Student: Which surface does this nanobody cover on its target, an Alba-like domain protein from Naegleria?

Target: MSTSSNVPQGKQDDNKIQVSATKQSLSFYVYLSKKFLKNNEEIELSGLGSAINTVVSCAEILKNQKLATISKIQTSTVPVSSKNEQSFQKAKIQIYLKKTAGFDAIIQKQEEEQEERKKQKEQK

Starting nanobody: QVQLVESGGGLVQAGGSLRLSCAASGRTFSTYDMGWFRQAPGKEREIVGAIDKSGSFTYYADSVRGRVTISRDYAQNTVYLQMNSLKPEDTAVYYCAAIFFPRSSDGSGREPNYYWGQGTQVTVSS

Tutor: Mainly a helix bearing F28, Y31, L32 and K35, plus a neighbouring strand with K16 and Q18. The nanobody's CDR2 lies against the helix, while CDR3 reaches both. Numbering runs sequentially along each chain, without an antibody scheme. All structures here are computed, and effects on binding are inferred from how their interfaces score, not measured.

Student: With that design as the template, what do D33Y and A50W do? Binder D33 forms a salt bridge with target K35, and A50 sits against target Y31.

Tutor: They are predicted to be strongly deleterious, and the variant has no reliable placement on the target. Losing the charge pair could be responsible, as could forcing tryptophan into an alanine's space.

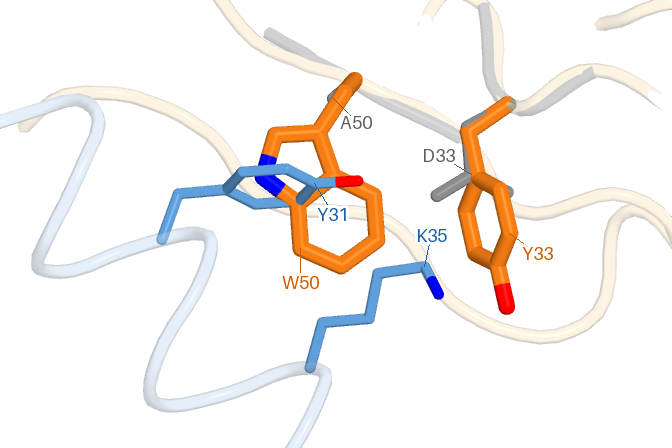
D33Y and A50W laid onto the template's pose near target Y31 and K35, with old side chains gray, new ones orange and target residues blue. Only one of the repeated predictions is pictured each time, with dashes for its possible hydrogen bonds; the text goes by what most predictions agree on, which may be fewer bonds.

Student: How about D52T with R110F? Binder D52 grazes target K35, while R110 pairs with target D14 and makes backbone hydrogen bonds to K16 and Q18.

Tutor: This variant comes out far behind in the prediction, without a trustworthy pose. A rigid ring might disturb the backbone pairing, but D52T could equally be at fault.

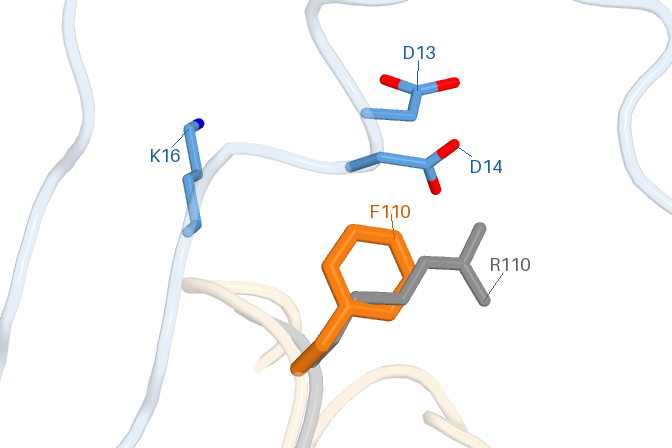
R110F beside target D13, D14 and K16.

Student: And A50P, F101Q and R103Y? These binder positions touch target Y31, L32 and D13 respectively, the last through a salt bridge.

Tutor: Binding is much less likely, by the model, which cannot settle on a complex. Proline may distort the binder's strand, glutamine is a poor partner for leucine, and tyrosine lacks arginine's charge. Any could contribute.

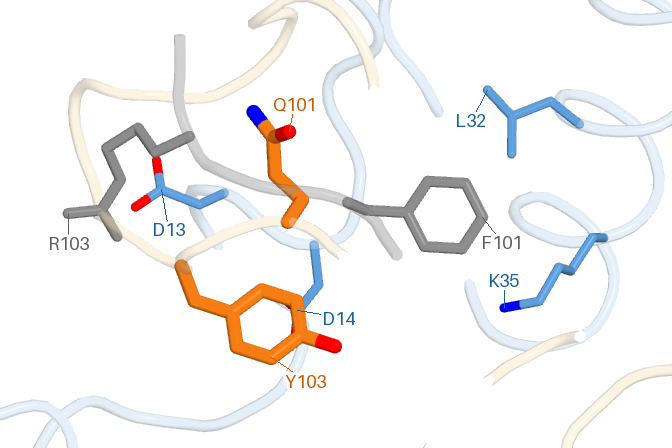
F101Q and R103Y laid onto the template's pose, with target D13, D14, L32 and K35.

Student: What about T58I, S104G and D106E? Binder T58 has no lasting contact, S104 hydrogen-bonds to target Q18, and D106 brushes it.

Tutor: The set is predicted to be neutral, so the template stays. I58 just reaches target Y31, G104 only skims Q18, and E106 makes no stable contact. The serine's hydrogen bond appears dispensable here.

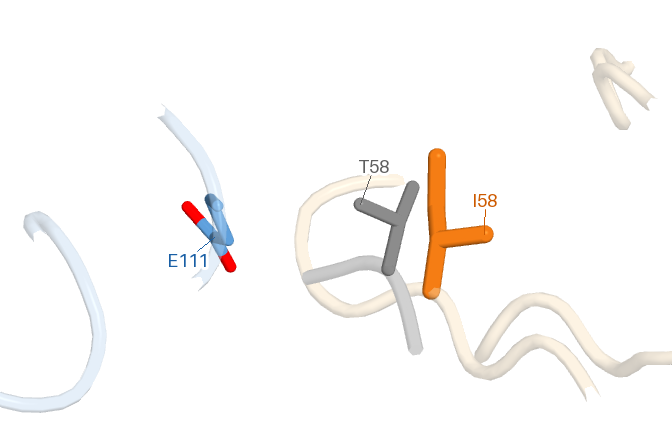
T58I with the target's E111.

Student: Suppose we take D106Y and R110V. Binder D106 lightly touches target Q18, and R110 has its D14 salt bridge and backbone bonds.

Tutor: That is predicted to boost binding, and it becomes the template. V110 gives up the salt bridge, keeps the backbone bonds to target K16 and Q18, and meets F36. Valine favors strand geometry and offers a compact nonpolar surface, which may suit this spot better than phenylalanine. Y106 has no steady partner, though its contribution can't be separated out.

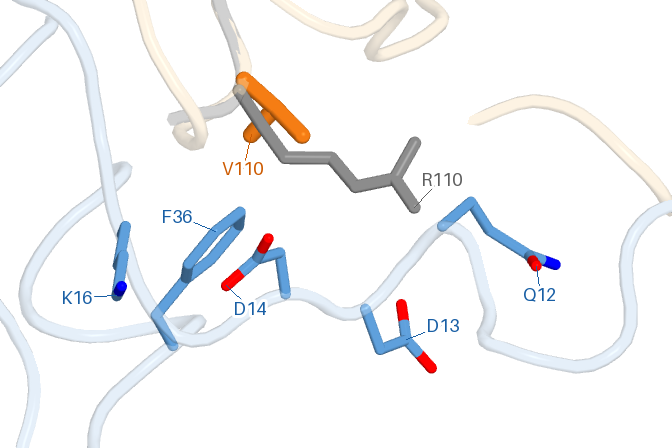
R110V among target Q12, D13, D14, K16 and F36.

Student: What happens with A50F and R103Y? Binder A50 rests against target Y31, and R103 now has no regular contact.

Tutor: They are expected to hurt badly, and no dependable pose emerges. Tryptophan, proline and phenylalanine at 50 have all accompanied this result, suggesting a tight spot suited to alanine. None came alone, however, and R103Y is a repeat suspect too.

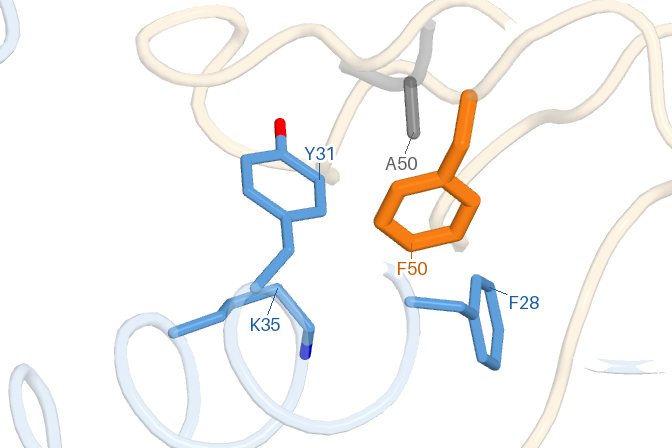
A50F near target F28, Y31 and K35.

Student: And S104A with N113Y? Binder S104 leans on target Q18, while N113 holds nothing consistently.

Tutor: The prediction puts this variant far behind, with its placement uncertain. The contacts don't explain so large a drop; perhaps CDR3 changes shape.

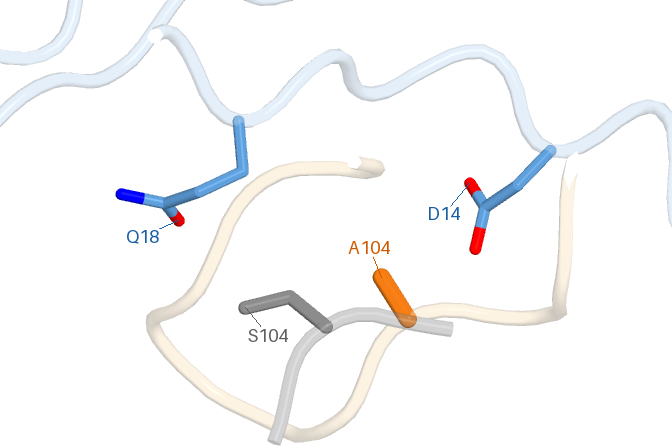
S104A laid onto the template's pose, beside target D14 and Q18.

Student: How do T31R and Y114F fare? Binder T31 has no steady contact. Y114 lies against target Q24 and F28 and hydrogen-bonds to Q24.

Tutor: Predicted binding is about unchanged, and neither is kept. R31 finds no partner, while F114 retains the packing without the hydrogen bond. The ring probably matters more than its hydroxyl.

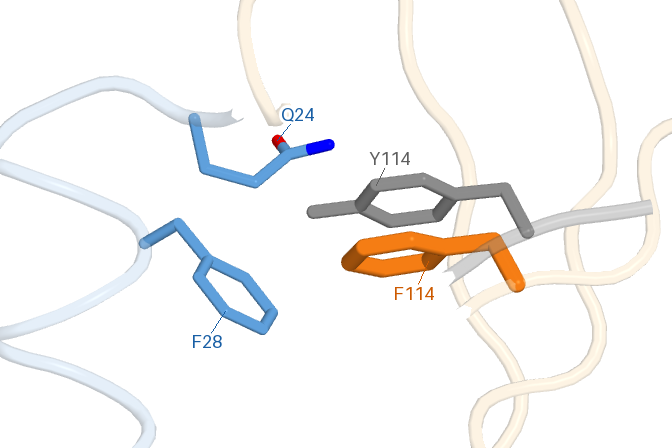
Y114F against target Q24 and F28.

Student: What of I99W with S104A? Binder I99 makes no lasting contact, and S104 touches target Q18.

Tutor: The pair is predicted to be beneficial, and both enter the template. W99 reaches target F28 and Y31, and A104 touches D13. The pose shifts, bringing framework F37 onto target F28, and framework E44 and R45 to S25, while binder D33 and D52 leave K35. A broad indole against two aromatic rings is a plausible reason, though the mutations aren't isolated. Since S104A fits here, N113Y becomes the likelier culprit earlier.

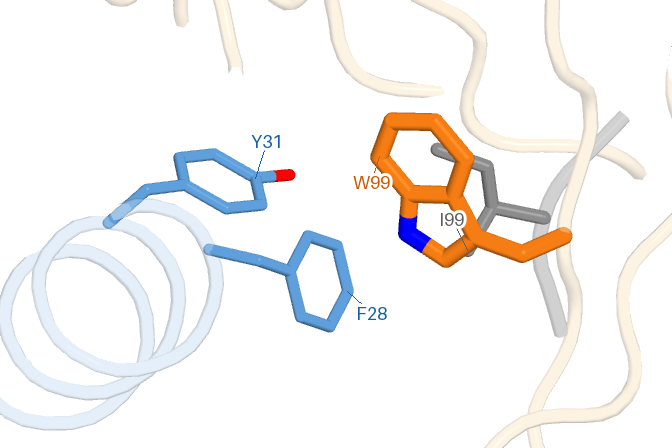
I99W with target F28 and Y31.

Student: Then Y59F and A104H? Binder Y59 contacts target Y31 and K34, and A104 contacts D13.

Tutor: These are predicted to diminish binding sharply. F59 touches target S27 and Y31, H104 has no stable partner, and the framework contacts with S25 disappear. Histidine may be too large where glycine, serine and alanine have been tolerated, or the tyrosine's hydroxyl may matter.

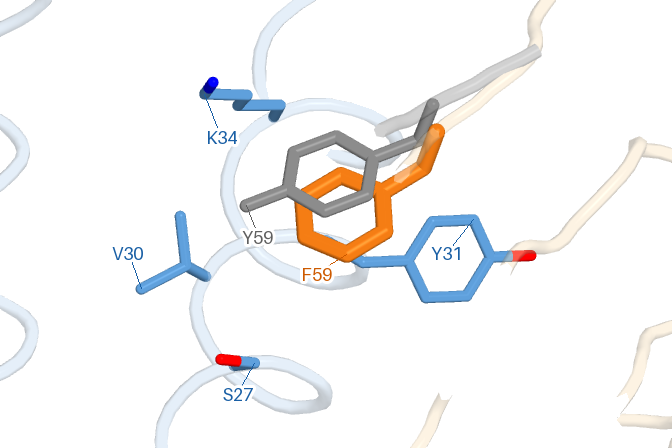
Y59F amid target S27, V30, Y31 and K34.

Student: What about F100Y and G107T? Binder F100 has no steady contact, and G107 grazes target K16.

Tutor: They come out level with the template in the prediction. Y100 remains unengaged and T107 still only grazes K16, so the interface seems to gain nothing.

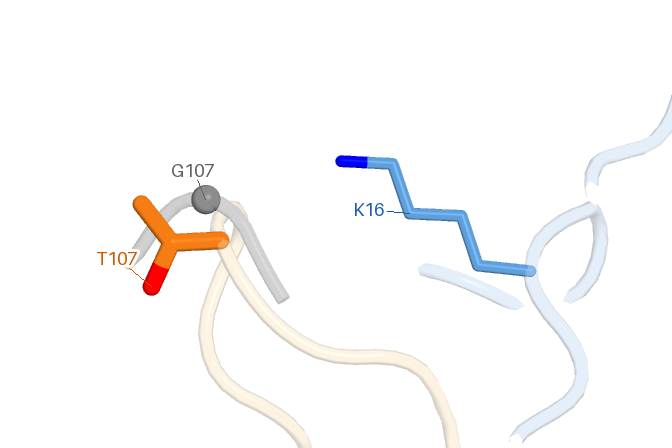
G107T near target K16.

Student: And G107T with Y114F? Binder G107 skims target K16, and Y114 rests on Q24 and F28.

Tutor: They are expected neither to help nor to hurt. Both positions keep their partners, again suggesting that the hydroxyl at 114 is optional.

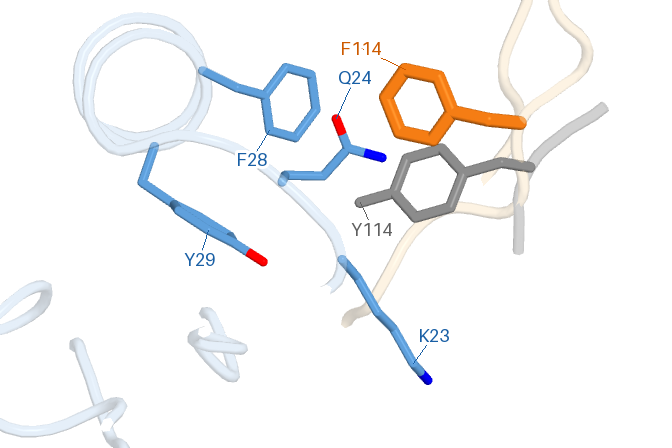
Y114F beside target K23, Q24, F28 and Y29.

Student: What if F100Y, G107T and Y114F are combined? In the template, 100 is unengaged, 107 brushes target K16, and 114 meets Q24 and F28.

Tutor: The combination is predicted to be neutral, leaving the template as it is. F114 keeps its packing, and neither Y100 nor T107 holds a partner. Binder E111 reaches target Q18 and G66 reaches R117, to no evident benefit.

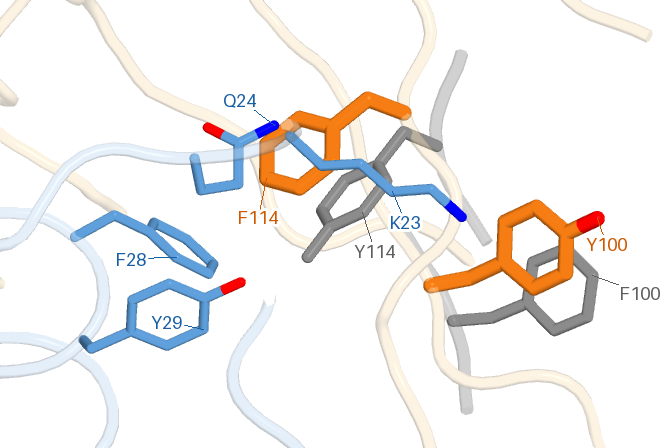
Y114F and F100Y with target K23, Q24, F28 and Y29.

Student: How about W99M, P102Q and E111A? Binder W99 touches target F28 and Y31, P102 has no regular contact, and E111 lies against K23.

Tutor: This variant is less likely to bind, by the model. M99 keeps F28 but loses Y31, Q102 finds nothing, and A111 just brushes target Q18. The pose moves, and binder F37, E44 and R45 lose their contacts, although CDR3 gains others with Q18. This fits tryptophan's breadth anchoring the pose, but the other mutations may share the blame.

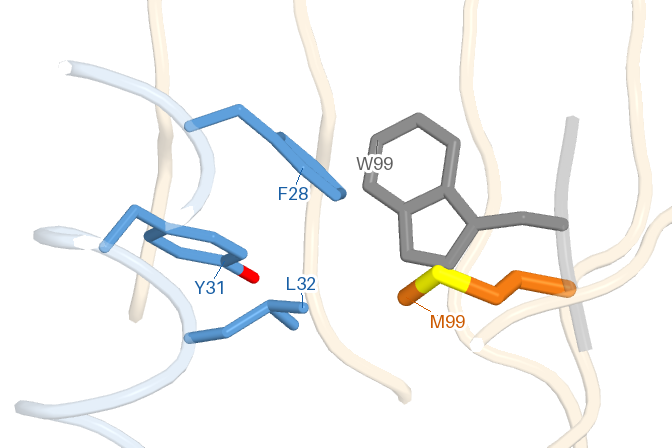
W99M near target F28, Y31 and L32.

Student: And P102V, G107T and Y114F? Binder P102 has no steady partner, G107 grazes target K16, and Y114 sits on Q24 and F28.

Tutor: This variant comes out ahead in the prediction and becomes the template. V102 itself makes no lasting contact, yet binder Y106 and T107 now form backbone hydrogen bonds with target Q18, and Y106 reaches L48. F114 keeps its partners. Because G107T with Y114F was neutral, P102V makes the difference in this background. Valine may let the loop settle against the strand, though glutamine there came with no overall gain.

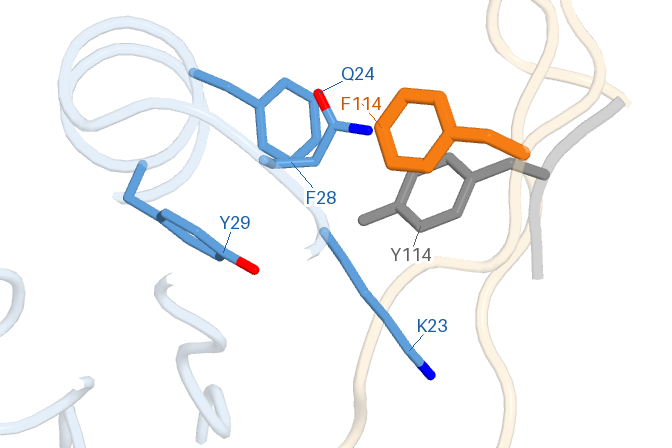
Y114F alongside target K23, Q24, F28 and Y29.

Student: Which design is best overall?

Tutor: That one, which is far ahead of the start in predicted binding and has a confidently modelled interface. It carries I99W, P102V, S104A, D106Y, G107T, R110V and Y114F, all in CDR3.

Final nanobody: QVQLVESGGGLVQAGGSLRLSCAASGRTFSTYDMGWFRQAPGKEREIVGAIDKSGSFTYYADSVRGRVTISRDYAQNTVYLQMNSLKPEDTAVYYCAAWFFVRASYTSGVEPNFYWGQGTQVTVSS

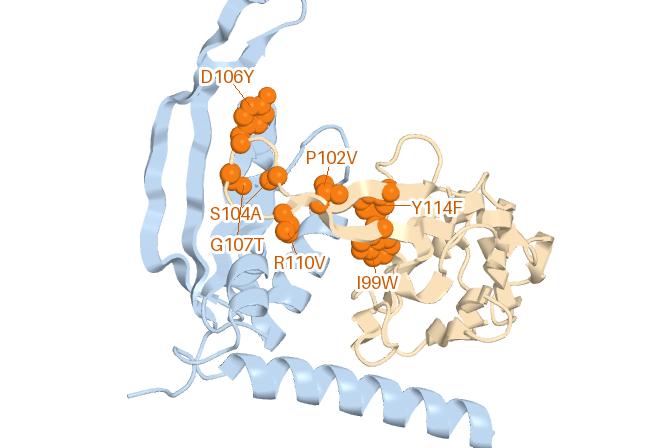
The final complex, with the target pale blue, the binder pale orange and side chains that differ from the start as orange spheres.

Student: So what does this target want from a binder?

Tutor: The predictions favor aromatic and nonpolar cover for its helix. Binder W99 spans target F28 and Y31, with F37, I47, P112 and a ring at 114 also around F28. Binder A50, F57 and Y59 meet Y31, and F101 covers L32 and F36. Binder D33 again supplies a negative charge for target K35, while the framework reaches S25 and the far helix around Q114.

Along the strand, they favor backbone hydrogen bonds to target K16 and Q18, with compact, nonpolar valine at binder 110, a small residue at 104, and valine at 102 to support the contacts of Y106 and T107.

They argue against bulk or proline at binder 50, large rings at 104 and 110, tyrosine at 103 or 113, and shrinking W99. Each warning comes from combined mutations, so it is best to vary those positions singly while preserving the aromatic cover and the backbone pairing.